The target is the LACTB2 winged helix domain-containing protein from Rhodobacterales, possibly just one domain of it.

Target sequence: MQEKSIINALLHVRAQIIRDRLDGLDHVNALLVARGVVPEAQHVPRKLAQRRDTARLALDALRSGPKRSSEVAAHAMAAAGLSEQKAKAIMYQALYNLHRRGLVAQDGKVWRLSSDKVAA

Starting minibinder: SLLEILKKILEFLRRLAEKMPNSEKIRRFISVLERLIEAYENDPDDEEVIKAIEEVIISIKVFIFEMFFEGDDGGPGEEAIEIMEEFFEYIMDI

A model of the two together, with the target as the first chain:
Amino acid sequence: MQEKSIINALLHVRAQIIRDRLDGLDHVNALLVARGVVPEAQHVPRKLAQRRDTARLALDALRSGPKRSSEVAAHAMAAAGLSEQKAKAIMYQALYNLHRRGLVAQDGKVWRLSSDKVAA
Amino acid sequence: SLLEILKKILEFLRRLAEKMPNSEKIRRFISVLERLIEAYENDPDDEEVIKAIEEVIISIKVFIFEMFFEGDDGGPGEEAIEIMEEFFEYIMDI
Repeated sequence: MQEKSIINALLHVRAQIIRDRLDGLDHVNALLVARGVVPEAQHVPRKLAQRRDTARLALDALRSGPKRSSEVAAHAMAAAGLSEQKAKAIMYQALYNLHRRGLVAQDGKVWRLSSDKVAA
Repeated sequence: SLLEILKKILEFLRRLAEKMPNSEKIRRFISVLERLIEAYENDPDDEEVIKAIEEVIISIKVFIFEMFFEGDDGGPGEEAIEIMEEFFEYIMDI
């Protein structure tokens, strides 16, 4: 149909991807940019605010080694474009939930993957 | 209900304040929460009050987590630790 209708459909699909935690956000953003629309100018919830995505993000932060909670939050700020308080809130919840599941451990004030071995 | 949640959080903060009387941050949270509870009771549909409540709950969550896991001052006493554990479990399950 019209170019405006195509852009609106892409924005709708983008919103669905974010809301429903679907794959393809980068592809849809590239399609919008190719048509002259800047996606970052829109207020959309980040996919990484969902529980599964926040757990994955916390685990990704710890793959480079043990980190303090604030450093895990800083990773989320950089990776997902979140404010400091929002990043702390979701990452602290993710660390707590992962700890209850036995997937991360706390050694003093640092968090580490339970699969990580210091001597290994 | 939201009001029951807020009053429970306030109860935990007051118990913490008794064991940690030097924490100005806890006293500030108590003061803000008291005002927000009053405002919410007067108009439960006020969107600005509801947003402020959500923001203060987030701030309290961050504060309790950091005090529990990242405290720099040698940690609270035994009674404060027990209150913090109860509070932490409560607020992280909301």

All structures and binding effects described here are inferred by computation, and none has been observed in an experiment.

## Two rings on helix 3

The starting design is our first template. Its Phe65 packs on the target's Ser69, Tyr92 and Trp111, and its Phe69 on Gln106 and Trp111. What does Phe65→Val/Phe69→Tyr do?

Predicted binding is essentially unchanged, and the template stays. The pose shifts: Val65 touches only the target's Tyr92, while Tyr69 packs on Ser69, Tyr92 and Trp111 and hydrogen-bonds to the Tyr92 backbone. The tyrosine may be making up for the ring lost at 65.

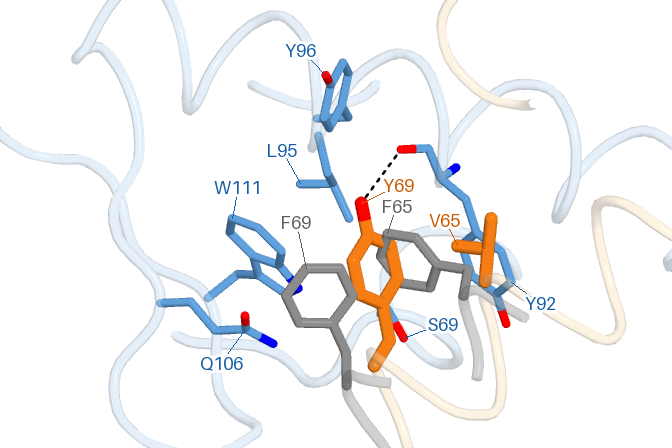
Phe65→Val/Phe69→Tyr near the target's Ser69, Tyr92 and Trp111, with old side chains gray, new ones orange and target residues blue. The close-ups each come from a single predicted structure, whose polar contacts are dashed; the text counts only contacts that most of the models share.

## Lys61 and Glu70

The binder's Lys61 grazes the target's Gln93, and its Glu70 hydrogen-bonds to the target's Ser69, backbone included. How does Lys61→Ser/Glu70→Leu fare?

It ranks lower, and the model cannot place it reliably. A leucine side chain cannot form the glutamate's hydrogen bonds, which is a plausible cause, although the shorter residue at 61 may also contribute.

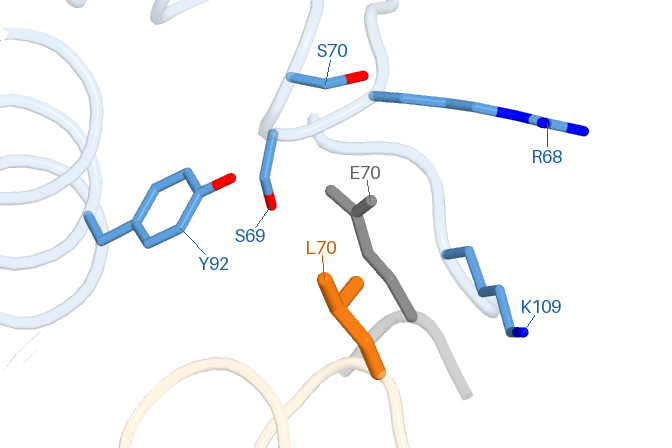
Glu70→Leu beside the target's Arg68, Ser69 and Lys109.

## Position 12 in helix 1

The binder's Phe12 has no steady contact with the target. Does Phe12→Leu make a difference?

It is expected to help, and this mutant becomes the template. Leu12 makes no steady contact either, but the binder's Glu89 now packs on and hydrogen-bonds to the target's Tyr96 and forms a salt bridge with Arg100. Meanwhile, the binder's Glu66 loses its hydrogen bond to the target's Tyr92, and its Met92 lets go of the target's Gln93. The benefit seems indirect, perhaps arising from how the binder's helices pack together.

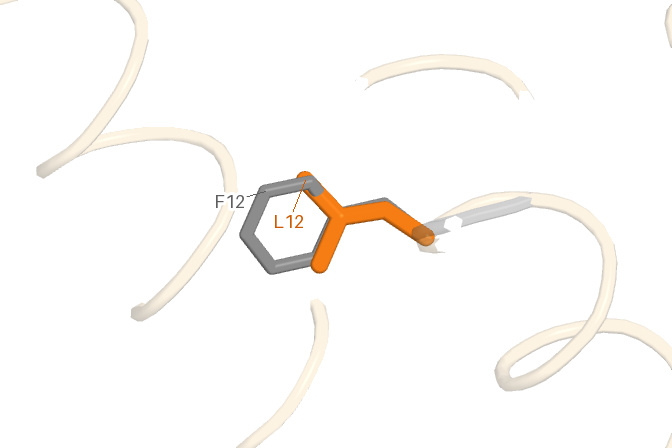
Phe12→Leu, with the old binder laid onto the new pose and no target residue close enough to draw.

## Arginine and tyrosine

In the new template, Phe65 rests on the target's Tyr92 and Gln93, and Phe88 on its Tyr96. What would you expect from Phe65→Arg/Phe88→Tyr?

This mutant is much less likely to bind, by the model, and has no dependable pose. Burying a charge where a nonpolar ring lay is probably costly, but we cannot separate that from the hydroxyl added at 88.

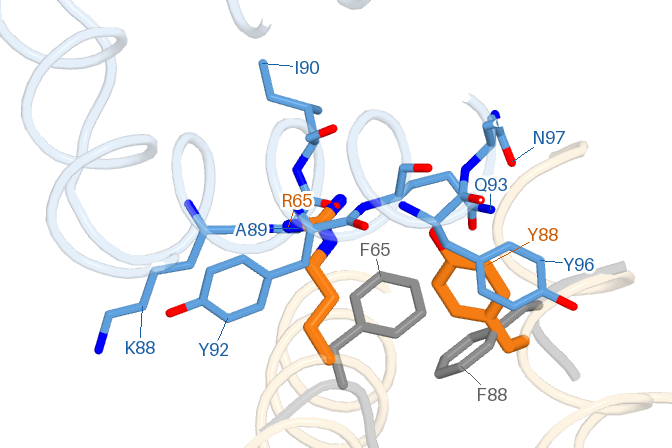
Phe65→Arg/Phe88→Tyr laid onto the template's pose, near the target's Tyr92, Gln93 and Tyr96.

## Tryptophan at 62

The binder's Val62 sits against Gln85, Lys88 and Ala89 on a target helix. How does that spot respond to Val62→Trp?

Predicted binding is sharply reduced, and no clear arrangement of the complex emerges. Valine is compact, and the much larger indole ring probably cannot fit without pushing the two helices apart.

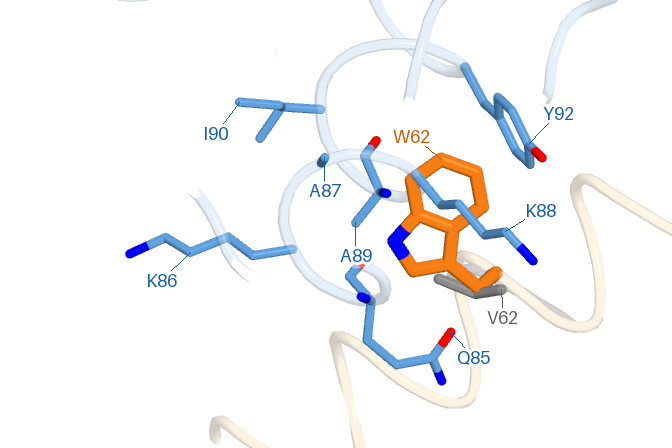
Val62→Trp laid onto the template's pose, against the target's Gln85, Lys88 and Ala89.

## Positions 85 and 94

Glu85, on the binder's helix 4, only brushes the target's Tyr96, and Ile94 at the end of the chain has no lasting contact. What comes of Glu85→Leu/Ile94→Tyr?

The pair is inferior by the score, with an uncertain pose. So little contact offers no clear explanation, and either mutation could be responsible.

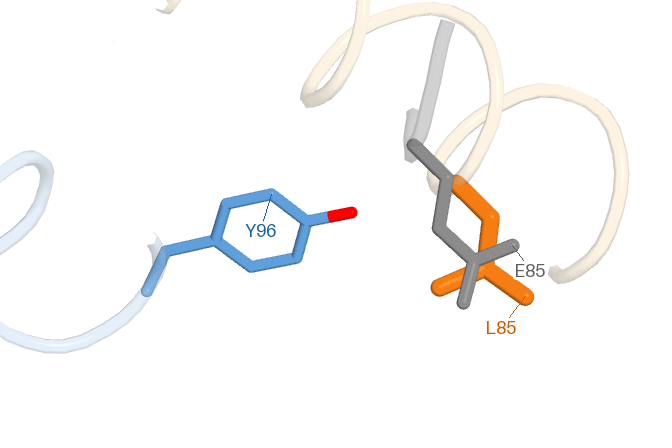
Glu85→Leu near the target's Tyr96.

## Glycine at 69

The binder's Phe69 now packs on the target's Tyr96 and Trp111, and its backbone hydrogen-bonds to Gln106. What happens with Phe69→Gly?

It is expected to hurt badly, and the model finds no convincing way to dock it. Glycine leaves nothing to pack against the two target rings, and its flexibility may also loosen helix 3. The tyrosine tolerated here earlier at least kept a ring.

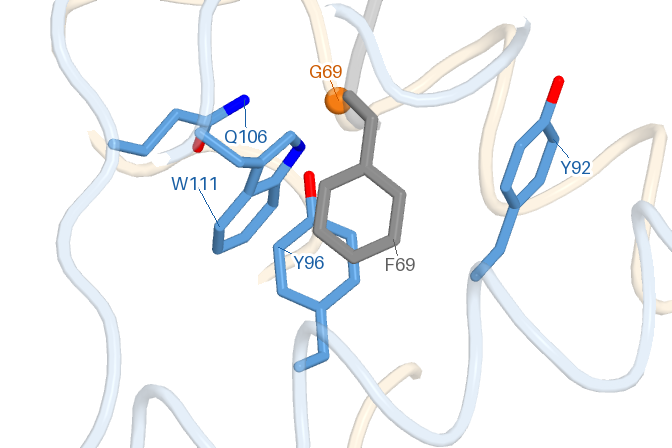
Phe69→Gly among the target's Tyr96, Gln106 and Trp111.

## Threonine and leucine

The binder's Phe65 lies on the target's Tyr92 and Gln93, while its Met92 leans on the target's Asn97. Where does Phe65→Thr/Met92→Leu rank?

It ranks far lower, with no trustworthy pose. Threonine is small and polar and probably covers little of the surface that the ring did, though the branched leucine could share the blame.

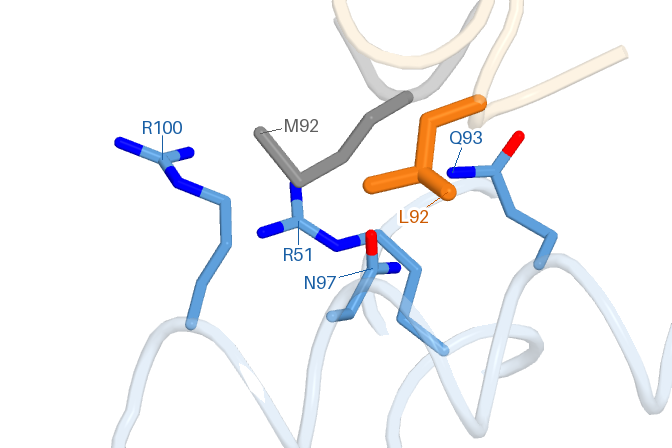
Met92→Leu laid onto the template's pose, near the target's Gln93, Asn97 and Arg100.

## Alanine at 65

Phe65→Ala trims the side chain facing the target's Tyr92 and Gln93 to a methyl group. What does the model make of that?

Predicted binding is greatly reduced, and the binder's placement becomes doubtful. With only one mutation, we can attribute the loss to position 65, most likely to its missing packing. Valine was tolerated there, but on the starting design and together with Tyr69.

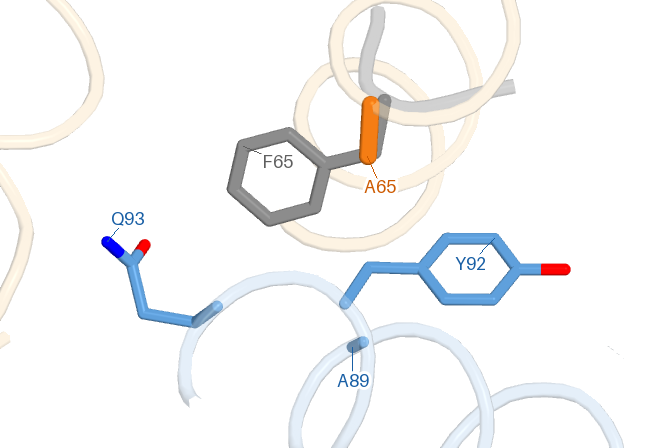
Phe65→Ala facing the target's Ala89, Tyr92 and Gln93.

## Tryptophan at 85

The binder's Glu85 makes only glancing contact with the target's Tyr96. What if we put a large ring there, with Glu85→Trp?

The mutant is less likely to bind, by the model, and its pose is unresolved. Both mutants with a hydrophobic residue at 85 have fallen behind. Perhaps the acid suits a site near the target's positive Arg100, but the contacts do not establish this.

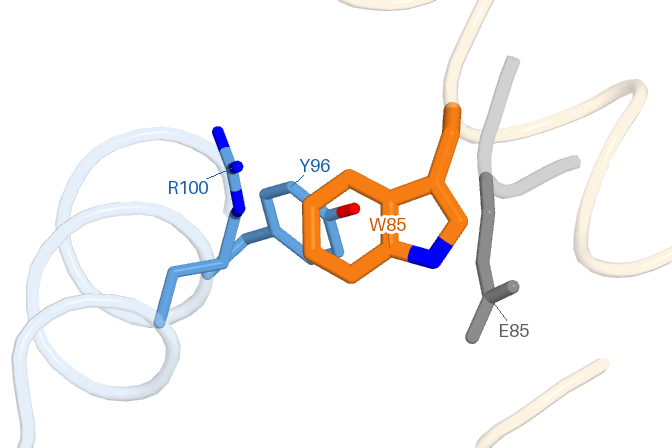
Glu85→Trp laid onto the template's pose, near the target's Tyr96 and Arg100.

## Histidine at 65

Phe65→His exchanges the ring on the target's Tyr92 and Gln93 for a different aromatic ring. How do the two compare?

Histidine is far inferior by the score and yields no reliable complex. Its ring is smaller and more polar, so the site seems to need nonpolar surface as well as a flat shape.

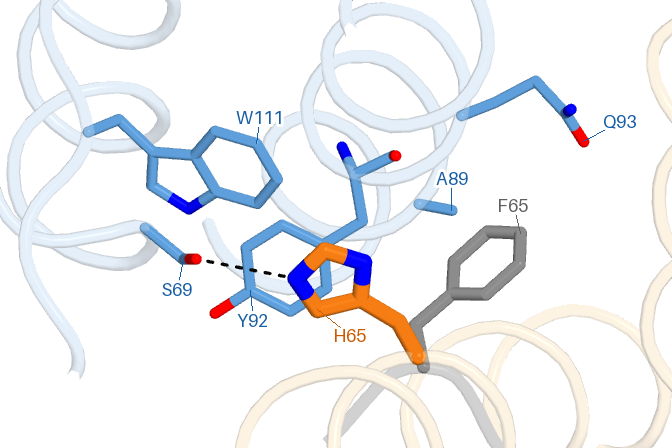
Phe65→His near the target's Ala89, Tyr92 and Gln93.

## Serine at 62

What about Val62→Ser, which puts a small polar side chain where valine meets the target's Gln85, Lys88 and Ala89?

It is expected to hurt a great deal, and the model settles on no firm pose. Serine probably leaves a gap and partly buries a hydroxyl. Taken with the tryptophan result, this suggests that the site wants a modest hydrophobic side chain.

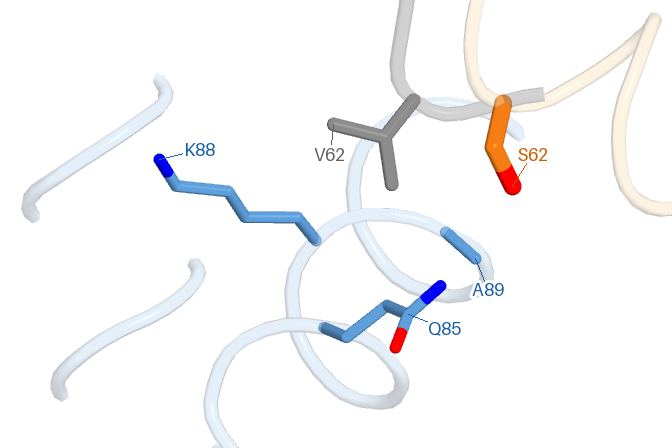
Val62→Ser against the target's Gln85, Lys88 and Ala89.

## Glu66 and Phe69

The binder's Glu66 forms a salt bridge with the target's Lys88 and packs on Tyr92, while its Phe69 lies against Tyr96 and Trp111. What follows from Glu66→Lys/Phe69→Ala?

The mutant ranks much lower and cannot be positioned with confidence. Lysine would face a like charge, and alanine gives up the ring. Since glycine at 69 was very costly on its own, we cannot tell how much the charge reversal adds.

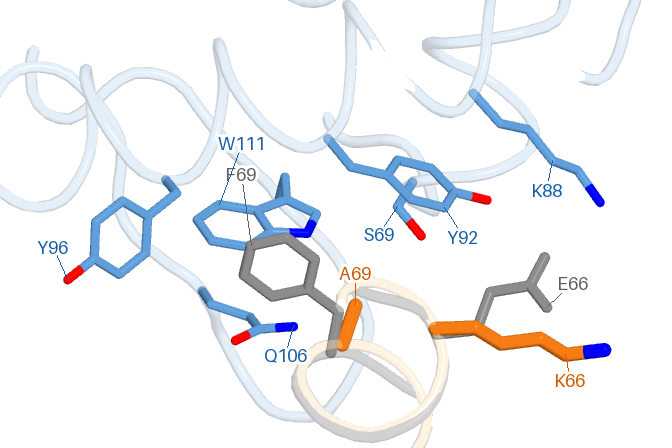
Glu66→Lys/Phe69→Ala laid onto the template's pose, near the target's Lys88, Tyr92, Tyr96 and Trp111.

## Methionine at 65

Phe65→Met offers the target's Tyr92 and Gln93 a flexible hydrophobic chain in place of the ring. How is it received?

Predicted binding is steeply reduced, with no well-defined pose. Hydrophobic character alone seems insufficient. On this template, with Phe69 alongside, position 65 appears to need the broad, rigid, nonpolar face of phenylalanine.

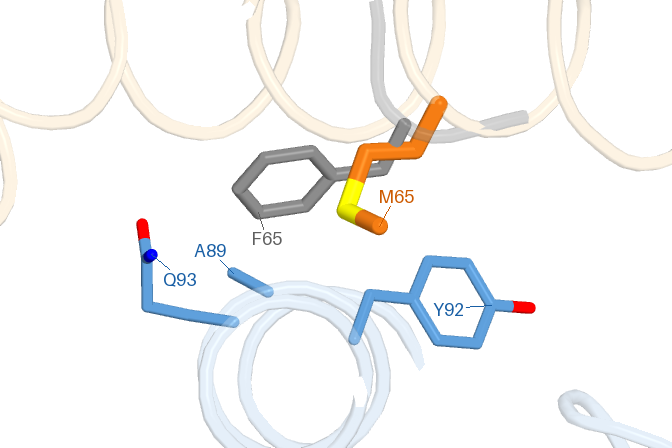
Phe65→Met laid onto the template's pose, near the target's Ala89, Tyr92 and Gln93.

## Leucine at 68

The binder's Phe68, on helix 3, just skims the target's Tyr96. Does Phe68→Leu change anything?

It is expected to hurt, and the pose is left in doubt. So light a contact hardly explains the loss. The ring may help support the binder's own fold or the neighboring interface residues.

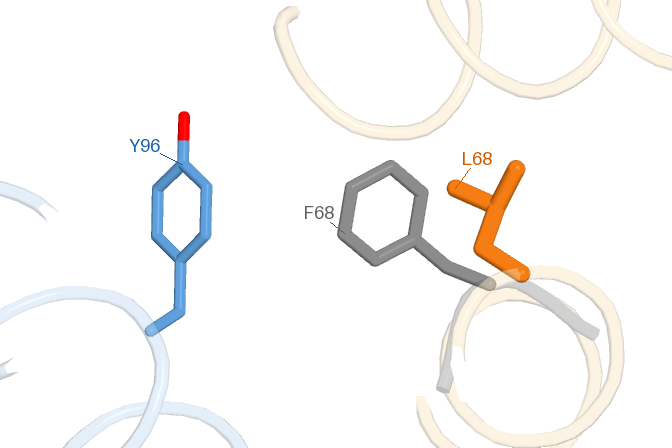
Phe68→Leu near the target's Tyr96.

## Positions 45 and 51

Neither the binder's Asp45, in a loop, nor its Lys51, on helix 3, touches the target consistently. What is your guess for Asp45→Tyr/Lys51→Asn?

This mutant is far superior by the score and becomes the template, keeping Leu12. Neither new residue makes steady contact, but the pose shifts. The binder's Lys61 now packs on and hydrogen-bonds to the target's Gln93, and its Phe65 reaches Tyr96. In exchange, the binder's Phe69 and Glu89 stop packing on Tyr96, and its Met92 leaves the target's Asn97. The gain may come from reseating helix 3, though the contacts show neither how this happens nor which mutation causes it.

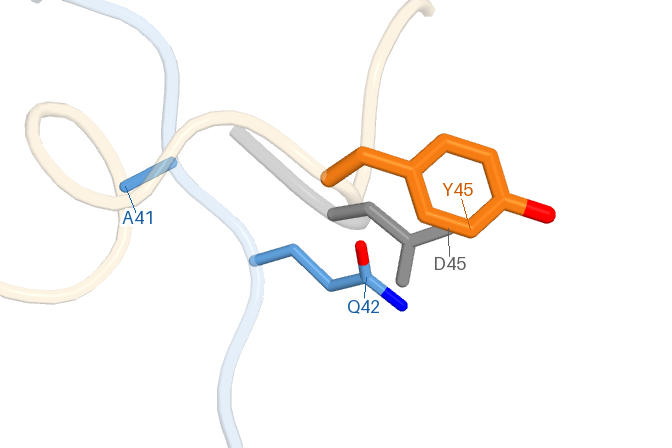
Asp45→Tyr near the target's Ala41 and Gln42, with the old binder laid onto the new pose.

## Two alanines on helix 4

In this template, the binder's Phe88 packs on the target's Tyr96, and its Met92 on the target's Gln93. What does Phe88→Ala/Met92→Ala bring?

Predicted binding is improved, and both mutations are carried forward. The pose shifts again. Both alanines pack on the target's Tyr96, and the backbone of Ala92 hydrogen-bonds to the target's Arg51, Gln93 and Asn97. The binder's Phe69 regains Tyr96, while its Lys61, Phe68 and Glu70 lose their packing on the target's Gln93, Tyr96 and Lys109, respectively. Smaller side chains probably let helix 4 come close enough to use its backbone, but neither alanine is tested alone.

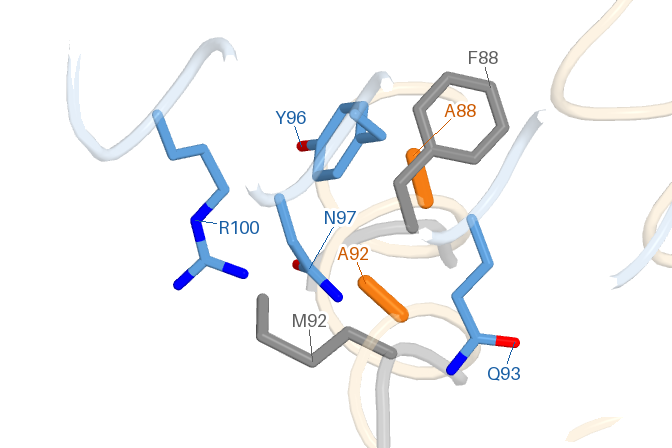
Phe88→Ala/Met92→Ala near the target's Gln93, Tyr96 and Asn97, with the old binder laid onto the new pose.

## What the target wants

The best design carries Phe12→Leu/Asp45→Tyr/Lys51→Asn/Phe88→Ala/Met92→Ala. It ranks far higher than the starting design, and its interface is predicted with confidence.

Final sequence: SLLEILKKILELLRRLAEKMPNSEKIRRFISVLERLIEAYENDPYDEEVINAIEEVIISIKVFIFEMFFEGDDGGPGEEAIEIMEEFAEYIADI

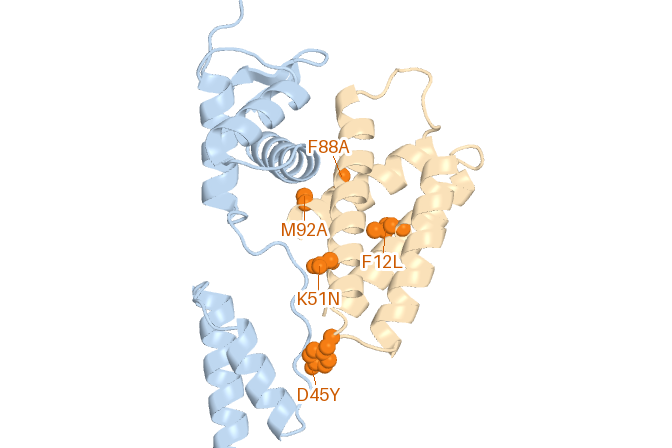
The final complex, with the target pale blue, the binder pale orange and the side chains that differ from the start as orange spheres.

The predictions favor a nonpolar center on the binder's helix 3. That means a compact Val62 against the target's Lys88 and Ala89, Phe65 across Tyr92, Gln93 and Tyr96, and an aromatic ring at 69 among the target's Ser69, Tyr92, Leu95, Tyr96 and Trp111. The binder's Ile50 and Ile58 extend the packing to the target's His43 and Gln85.

Around this center, the modelled interface is polar. The binder's Glu66, Asp72 and Asp93 form salt bridges with the target's Lys88, Lys109 and Arg51, and its Lys61 and Glu70 hydrogen-bond to the target's Gln93 and Ser69, though none of these is mutated alone. On helix 4, the predictions favor small residues together at 88 and 92, next to the target's Tyr96. They also favor Leu12 and the Tyr45/Asn51 pair, which seem to act indirectly.

By the same predictions, a binder should avoid a bulky or small polar residue at 62, replacing Phe65 on its own, removing the ring at 68 or 69, and a large hydrophobic side chain in place of Glu85.